A nanobody against phage tail assembly chaperone G

A leucine at the very end of the target chain is the most distinctive residue of this site. It closes a flexible-looking, glycine-rich tail, and the rest of the site consists of helices and the loops between them. The target is phage tail assembly chaperone G from Staphylococcaceae, possibly one domain of it, and the binder is a nanobody.

Target sequence: MSKSITLTNQNGEQKRYHRNNIKGRQAKKGVRLSLRISALSQSTRPEDIEKVEDYLDQAEEFIVKDLYGNQFTMDEFLDGIDGNNYLEFLMLQLTGSDEDAGKGL

Starting nanobody: EVQLVESGGGLVQTGDSLRLSCAASGSLHNVLNSAWFRQAPGKQRELVARVGLMGLTTYADFAKVRFTISRDTAKQTVYLQMSSLRPEDTAVYYCAVFTLDRDYWGQGTQVTVSS

Predicted structure:
Amino acid sequence: MSKSITLTNQNGEQKRYHRNNIKGRQAKKGVRLSLRISALSQSTRPEDIEKVEDYLDQAEEFIVKDLYGNQFTMDEFLDGIDGNNYLEFLMLQLTGSDEDAGKGL
Amino acid sequence: EVQLVESGGGLVQTGDSLRLSCAASGSLHNVLNSAWFRQAPGKQRELVARVGLMGLTTYADFAKVRFTISRDTAKQTVYLQMSSLRPEDTAVYYCAVFTLDRDYWGQGTQVTVSS
Repeated sequence: MSKSITLTNQNGEQKRYHRNNIKGRQAKKGVRLSLRISALSQSTRPEDIEKVEDYLDQAEEFIVKDLYGNQFTMDEFLDGIDGNNYLEFLMLQLTGSDEDAGKGL
Repeated sequence: EVQLVESGGGLVQTGDSLRLSCAASGSLHNVLNSAWFRQAPGKQRELVARVGLMGLTTYADFAKVRFTISRDTAKQTVYLQMSSLRPEDTAVYYCAVFTLDRDYWGQGTQVTVSS
């Protein structure tokens, strides 16, 4: 899956970054992270909530480092995406799905 | 302030079907899952069904065959289709939405199943 991401800097300017086609190893890890986040997100146990936060951190690192090859820093990523769409951005990058992750009910 | 509003409850007879609806009054962001819970008099609140990321669903054992959770993201509405209702399904049914920031709960809708 050929993917891109658009980040907004502190001046409101948008930059679009591209990544190469996903190899099988990257696709497998992206799917694994998305499944772990999805499964843990259905629990209300405090320890599972902490694990979901841990997996969100791992997903962020995977996107910045492995998928996009450090074309932008972690801070540029986290500060450049819309917080209201954070979960949607994350899940789309992990799976390439058009699903409305994190939207509505 | 976003509110969840349940509807569709009522008094029905054993064997009947009901469809519960839960609509959000405004935009919800970063939703992890939406769920239906129920609480019968004198009992603890229990999960009925949950739908979350990538459409993943989870059902309590009593609900697996007879109930179906679904959602309409365009309408910001989640549904619980209940069939083959039994007196033990009598309870207040609550809608809940869990997000990265906070949890939302509806006021509940009464379902009463007579013999």

Every structure and outcome here comes from computer prediction, with nothing measured. Numbering runs sequentially along each chain, without an antibody scheme. Mutations are always in the binder, and each mutant is built on and compared with the baseline, the best design so far.

Would the Leu32Phe, Leu53Tyr mutant be expected to bind better or worse than the baseline? Prediction: far worse. In the baseline, CDR1's Leu32 rests on target Ser41, and CDR2's Leu53 lies against target Ile37, Ser38 and Leu87. The mutant cannot be placed reliably, so there are no new contacts to read. Aromatic rings may be too bulky at one or both positions.

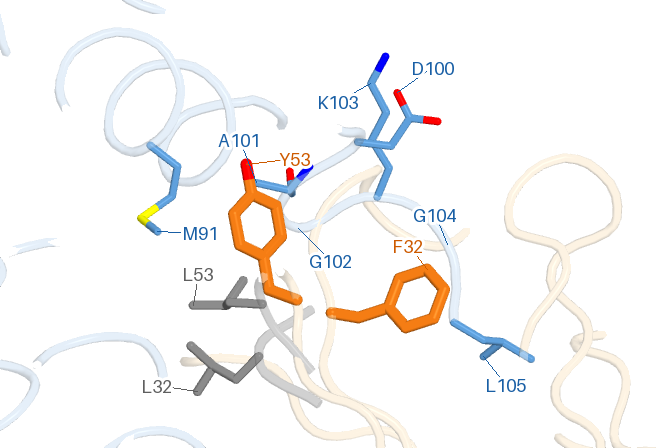
Leu53Tyr and Leu32Phe overlaid on the baseline pose near target Met91 and Asp100 through Leu105, with old side chains gray, new ones orange and target residues blue. In every panel, a dashed line is a polar contact in that particular model; some don't hold up in repeat predictions, and the text doesn't count them.

Do Gly52Asp, Leu56Ser and Leu100Asp improve predicted binding? Prediction: no, it drops sharply. Binder Gly52 grazes target Gln42, binder Leu56 touches Ser38 and makes a backbone hydrogen bond to Gln42, and CDR3's Leu100 leans on target Tyr86. No dependable pose emerges. Putting charge into a tight spot or against an aromatic ring could be costly, but the mutations are not separated.

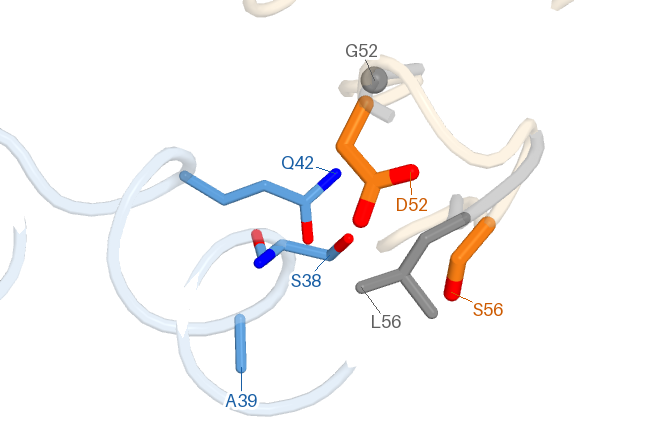
Leu56Ser and Gly52Asp overlaid on the baseline pose beside target Ser38, Ala39 and Gln42.

How does predicted affinity change with Met54Leu and Leu100Val? Prediction: it falls. Binder Met54 meets target Met91, and Leu100 meets target Tyr86. Both replacements stay hydrophobic, yet the pose becomes uncertain. Their shorter reach or different branching may fit less well.

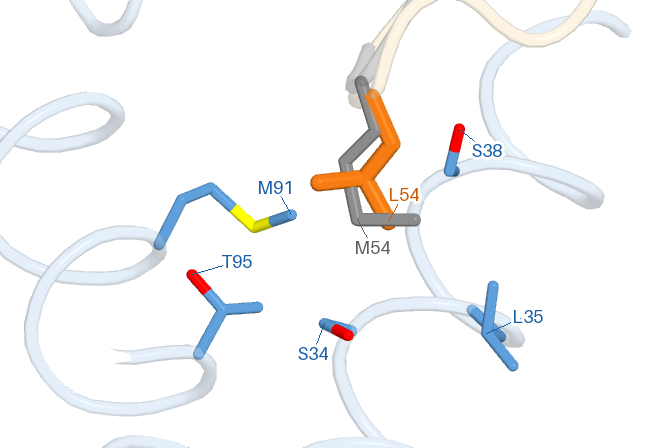
Met54Leu with target Ser34, Leu35, Ser38, Met91 and Thr95.

Does Ser34Thr make a stronger or a weaker candidate? Prediction: neither, it seems equivalent. Binder Ser34 in CDR1 touches the target's terminal Leu105 and hydrogen-bonds to its backbone. Threonine keeps the touch but loses the bond, and binder Thr58 loses its bond to target Gln42. Those bonds appear dispensable here, and the baseline keeps its serine.

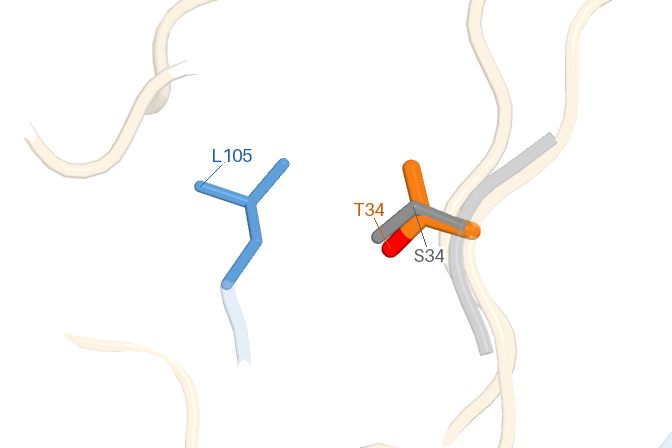
Ser34Thr beside target Leu105.

How is the Arg50Thr, Leu56Thr, Phe98His mutant expected to bind compared with the baseline? Prediction: more tightly. In CDR2, Thr50 keeps the arginine's hydrogen bond to the backbone of target Gln42, without lying against that residue. Thr56 still touches target Ser38 and bonds to its backbone, replacing the old link to Gln42. CDR3's His98 grazes target Thr44, where phenylalanine had no steady partner.

Elsewhere, binder Asn33 gains a bond to the backbone of target Ser43, framework Phe37 reaches target Thr44, and Leu53 makes a backbone bond to target Ser41, while binder Ser34 eases off Leu105. Small hydroxyl side chains may let this polar stretch sit closer, though no single mutation can claim the gain. All three enter the baseline.

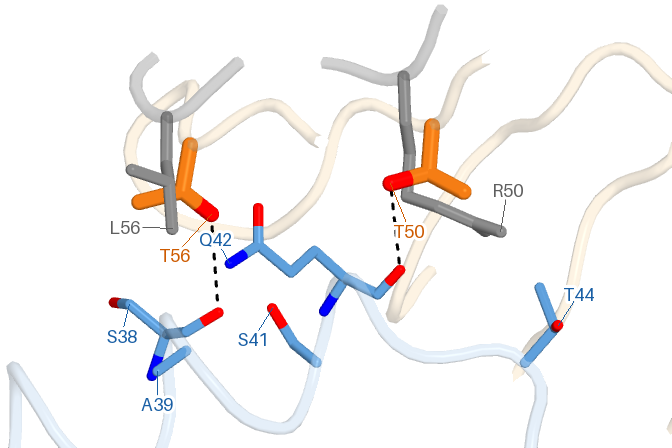
Leu56Thr and Arg50Thr with target Ser38, Ala39, Ser41, Gln42 and Thr44.

Would Asn33Asp, Leu53Ser and Leu100Val give better or worse predicted binding? Prediction: much worse. Binder Asn33 bonds to the backbone of target Ser41 and Ser43. Leu53 now touches target Ser38, Ser41 and Ala101, and Leu100 sits among target Leu56, Tyr86 and Leu87. The mutant has no trustworthy pose. Aspartate lacks asparagine's side-chain hydrogen-bond donor, and both leucine replacements shed hydrophobic surface, so several explanations are plausible.

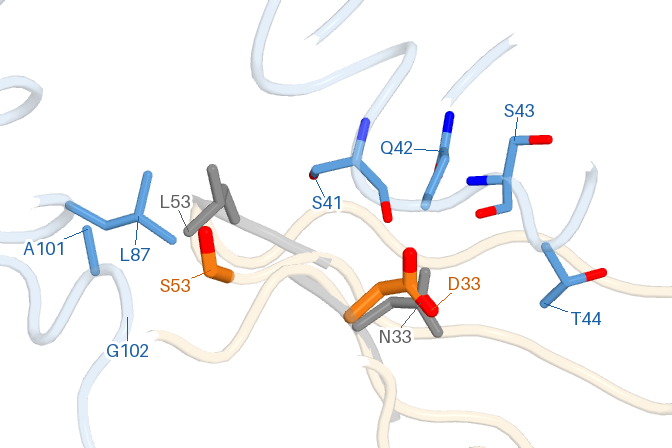
Leu53Ser and Asn33Asp overlaid on the baseline pose near target Ser41 through Thr44, Leu87, Ala101 and Gly102.

Do Val31His and Thr50Lys help predicted binding? Prediction: no, it is far weaker. Binder Val31 lies against target Gly102, joined backbone to backbone by a hydrogen bond, and Thr50 bonds to the backbone of target Gln42. The model cannot settle on a pose. Both replacements are larger and might obstruct a close approach to the target's main chain.

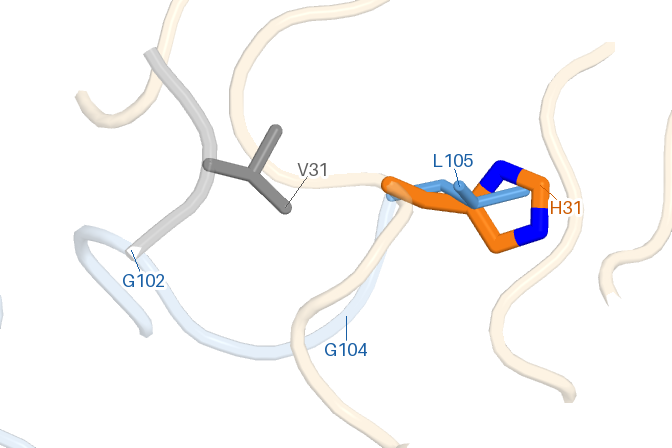
Val31His overlaid on the baseline pose beside target Gly102, Gly104 and Leu105.

What happens to predicted affinity with Ser34Gly, Thr50Gln and Leu53Ile? Prediction: it falls steeply. Binder Ser34 only brushes target Leu105 in this baseline, Thr50 bonds to target Gln42, and Leu53 nestles by target Ser41. With the mutant's placement uncertain, contacts cannot identify the cause. Even isoleucine is a real change from leucine, since it branches closer to the backbone.

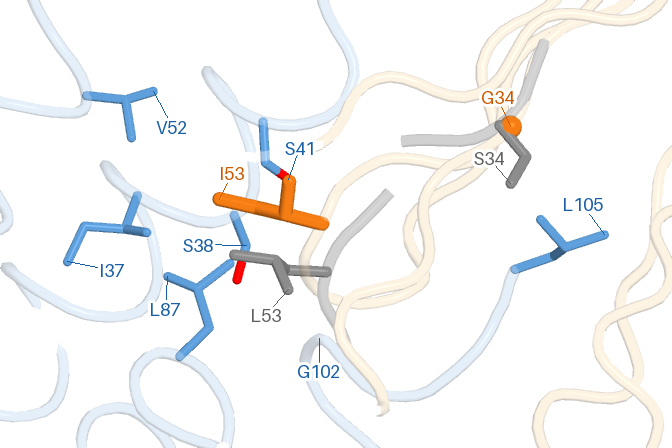
Leu53Ile and Ser34Gly overlaid on the baseline pose near target Ile37, Ser38, Ser41, Leu87 and Leu105.

Is the Val31Glu, Leu32Arg mutant a stronger or a weaker candidate? Prediction: much weaker, it seems. The original CDR1 side chains cover target Gly102 and Ser41 respectively, and the mutant has no credible pose. Neither target residue offers a counter-charge, so charged groups may pay to shed water and get little back.

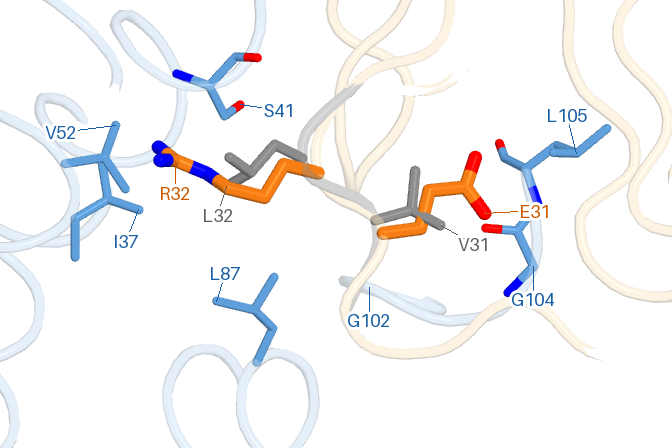
Val31Glu and Leu32Arg overlaid on the baseline pose near target Ile37, Ser41, Gly102 and Leu105.

How does His29Tyr compare with the baseline in modelled binding? Prediction: about the same. Either ring in CDR1 rests on target Asn84. Framework Arg71 gains contact with target Leu105, while framework Gln76 leaves target Gly104. The position seems to accept both rings, and the baseline stays as it is.

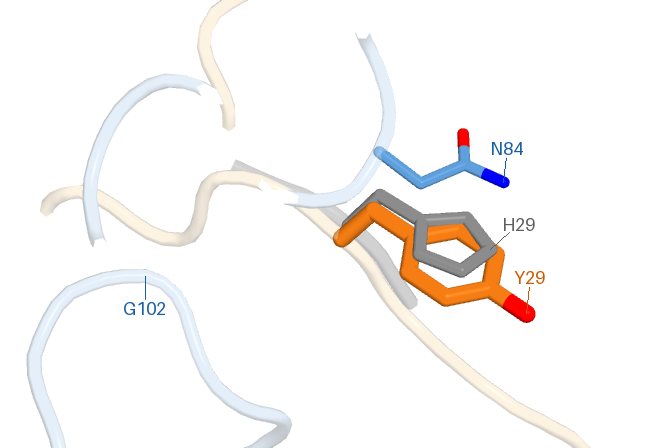
His29Tyr with target Asn84 and Gly102.

Would His29Tyr together with Asp103Ala be expected to bind better or worse? Prediction: better. Tyr29 again rests on target Asn84, and CDR3 position 103 has no steady target contact as either aspartate or alanine. Binder Asn33 slips away from target Gln42, and Leu53 and Met54 from target Ser38, so the contacts do not explain the gain.

Since His29Tyr alone is neutral, Asp103Ala probably contributes, at least alongside the tyrosine, perhaps by changing the loop's shape or removing negative charge. Both mutations are carried forward.

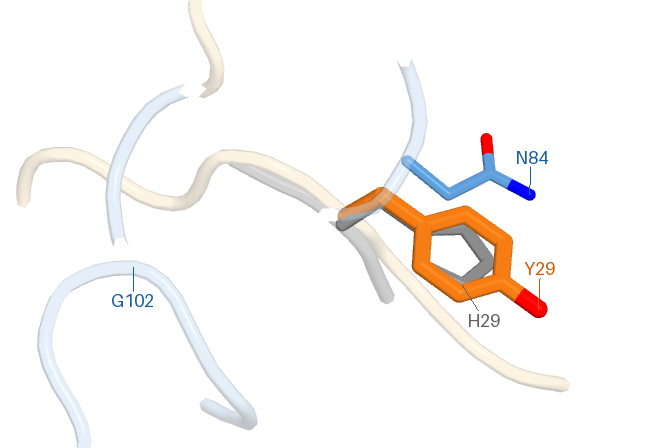
His29Tyr in the double mutant, with target Asn84 and Gly102.

Do Met54His, Val97Ile and Leu100Phe strengthen predicted binding? Prediction: no, they weaken it greatly. His54 gives up methionine's contact with target Met91 and only skims Ser38 and Asp98. Ile97 newly reaches target Leu105, but Phe100 keeps only Tyr86 from the target's Leu56, Tyr86 and Leu87 patch. Binder Asn30 and Thr56 also lose bonds to target Tyr86 and Gln42 respectively. The lost hydrophobic fit may outweigh the added contact.

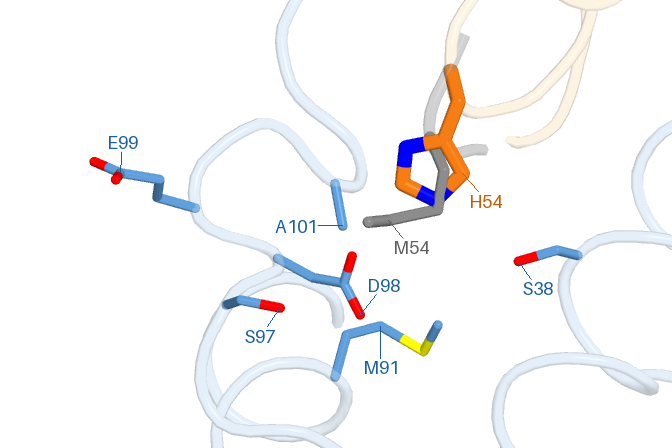
Met54His with target Ser38, Met91, Ser97, Asp98, Glu99 and Ala101.

Where does predicted affinity go with Tyr29Ser, Asn33Ser and Leu53Met? Prediction: down. Ser29 still touches target Asn84. Ser33 keeps the bond to target Ser41's backbone but misses Ser43, and Met53 shifts from target Ser41 to Ile37. Binder Met54 and Gln76 gain contacts on the target's tail, while Thr56 and Thr58 lose theirs with target Gln42 and His98 leaves target Thr44. A looser hold on this polar stretch is a plausible cause.

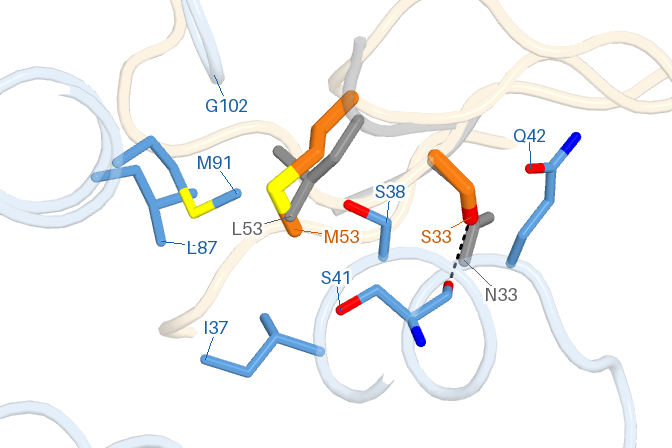
Leu53Met and Asn33Ser with target Ile37, Ser38, Ser41, Gln42, Leu87 and Met91.

Do Asn30Val and Leu53Ile make a stronger or a weaker candidate? Prediction: a far weaker one, it appears. CDR1's Asn30 bonds to the backbone of target Gly83, Tyr86 and Leu87. Valine touches Tyr86 and Leu87, but its side chain cannot hydrogen-bond. Ile53 adds target Leu87 and Met91 to its Ser41 contact, and binder Leu32 reaches target Ile49 and Val52.

Meanwhile Leu100 trades target Tyr86 and Leu87 for Glu53, and Thr56 loses its bond to target Gln42. The extra hydrophobic contact apparently cannot make up for the lost bonds and the displaced CDR3 leucine.

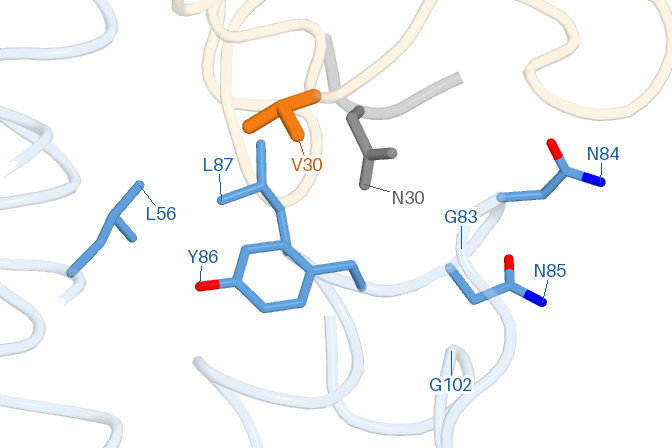
Asn30Val with target Leu56, Gly83 through Leu87, and Gly102.

How is the Thr50Arg, Thr56Leu mutant expected to bind relative to the baseline? Prediction: much more weakly. These restored starting residues keep their backbone-mediated bonds with target Gln42, but the threonines' further bonds to it give way to simple packing. Leu53 gains target Ile37 and Ser38, while binder Asn33, Phe37 and Thr58 lose their links to target Ser43, Thr44 and Gln42 respectively. Because His98 remains, this supports the threonines as a pair, without showing which matters more.

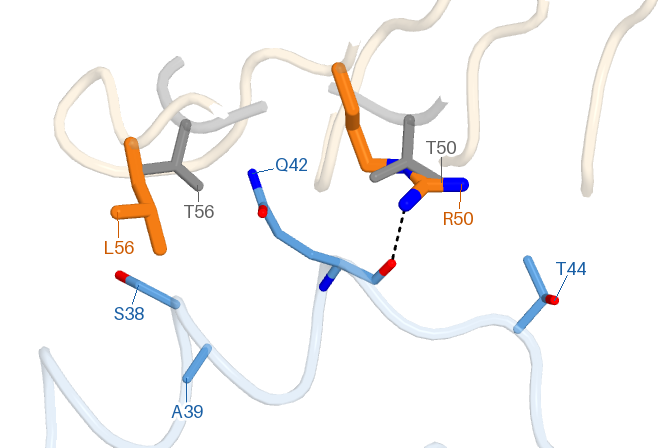
Thr56Leu and Thr50Arg with target Ser38, Ala39, Gln42 and Thr44.

Would Tyr29Gln, Gly52His and Thr58Tyr make predicted binding better or worse? Prediction: far worse. Binder Tyr29 rests on target Asn84, Gly52 makes a backbone bond to target Gln42, and Thr58 touches that same glutamine. The mutant's position is unresolved. New rings could crowd Gln42, an idea that also fits the poor result of the mutant carrying Gly52Asp.

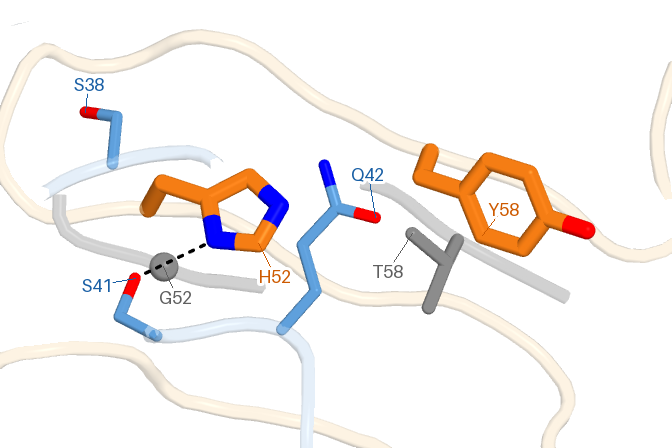
Gly52His and Thr58Tyr overlaid on the baseline pose beside target Ser38, Ser41 and Gln42.

Does Leu28Val improve predicted binding? Prediction: yes, it goes up. CDR1's Leu28 has no steady target contact in this baseline, whereas valine packs against target Leu105. Binder Val31 also reaches Leu105 and Gln76 touches target Gly104, although Thr56 loses a bond to target Gln42. The smaller side chain may let the terminal leucine settle more snugly. This isolated mutation joins the baseline.

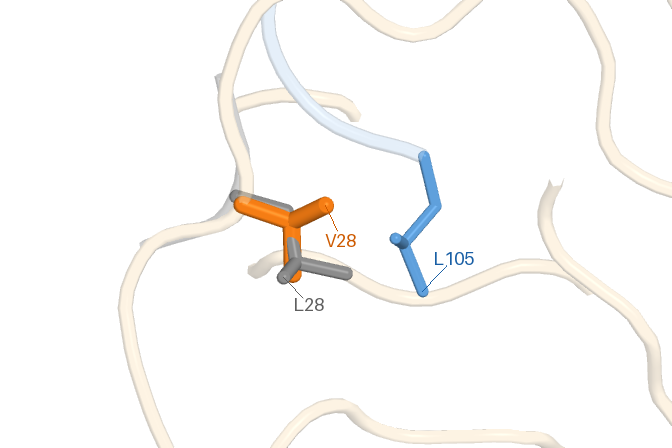
Leu28Val beside target Leu105.

How does predicted affinity respond to Ser34Arg, Leu53Ile and Leu100Glu? Prediction: it falls a long way. Binder Ser34 bonds to the backbone of target Leu105, Leu53 sits among target Ser41, Leu87, Met91 and Ala101, and Leu100 covers target Leu56, Tyr86 and Leu87. No reliable pose remains. Arginine may crowd the tail, and glutamate is a poor chemical match for a hydrophobic patch.

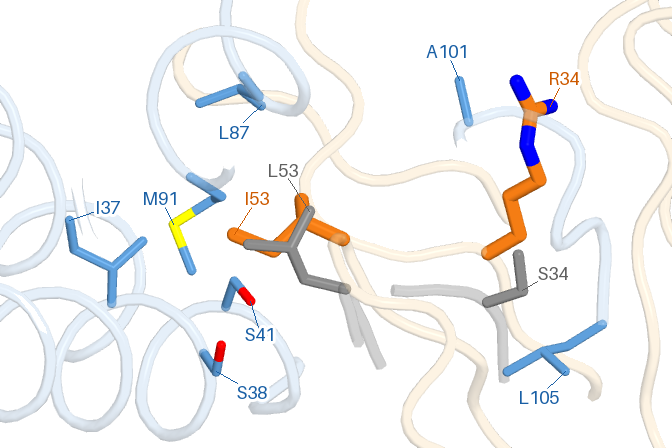
Leu53Ile and Ser34Arg overlaid on the baseline pose near target Ser41, Leu87, Met91, Ala101 and Leu105.

Is the Asn30Ile, Leu100Val mutant a stronger or a weaker candidate? Prediction: far weaker, it seems. Binder Asn30 bonds to the backbone of target Gly83, Leu87 and Gly102, next to the patch Leu100 covers. The mutant cannot be placed with confidence. Like valine, isoleucine at position 30 lacks a hydrogen-bonding side chain, but Leu100Val also appears in other weakened mutants, so either could be responsible.

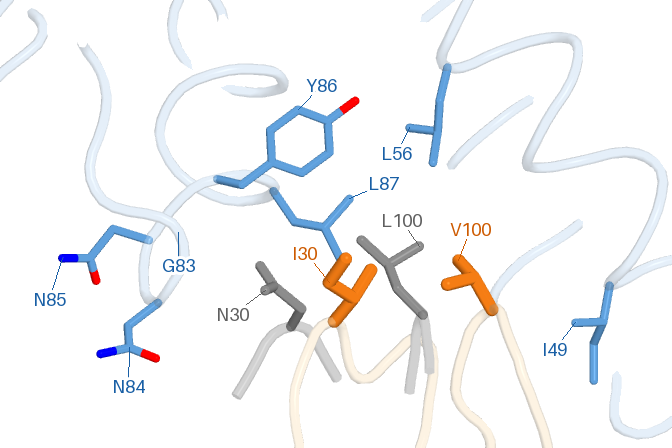
Asn30Ile and Leu100Val with target Ile49, Leu56 and Gly83 through Leu87.

The best design overall carries Leu28Val, His29Tyr, Arg50Thr, Leu56Thr, Phe98His and Asp103Ala. Its predicted binding is far better than the starting nanobody's, and its interface is modelled with confidence.

Final nanobody: EVQLVESGGGLVQTGDSLRLSCAASGSVYNVLNSAWFRQAPGKQRELVATVGLMGTTTYADFAKVRFTISRDTAKQTVYLQMSSLRPEDTAVYYCAVHTLDRAYWGQGTQVTVSS

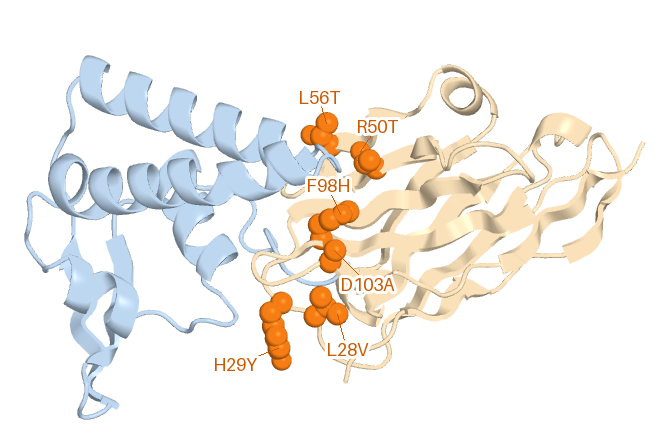
The whole final complex, with the target pale blue, the binder pale orange and side chains that differ from the start as orange spheres.

For this target, the predictions favor a snug hydrophobic seat for its terminal Leu105, built from binder Ala24, Val28, Val31 and Val97, with Val28 the most directly supported choice. Around target Gln42 they favor small residues: threonines at binder positions 50, 56 and 58, and glycine at 52. They also favor asparagines at binder positions 30 and 33, whose amides suit the target's backbone at Gly83 and Leu87 and at Ser41 and Ser43.

Leucine remains the favored side chain at binder position 32 against target Ser41, at 53 against target Leu87 and Met91, and at 100 against target Leu56, Tyr86 and Leu87. Binder position 29 accepts histidine or tyrosine and position 34 serine or threonine, while Ala103 is favored alongside Tyr29 without a steady target contact.

The predictions argue against bulk around target Gln42, charge at the hydrophobic contacts, and hydrophobic replacements for binder Asn30. Most of these warnings come from combined mutations, often without a reliable pose, so they are firmer as a pattern than as verdicts on single residues.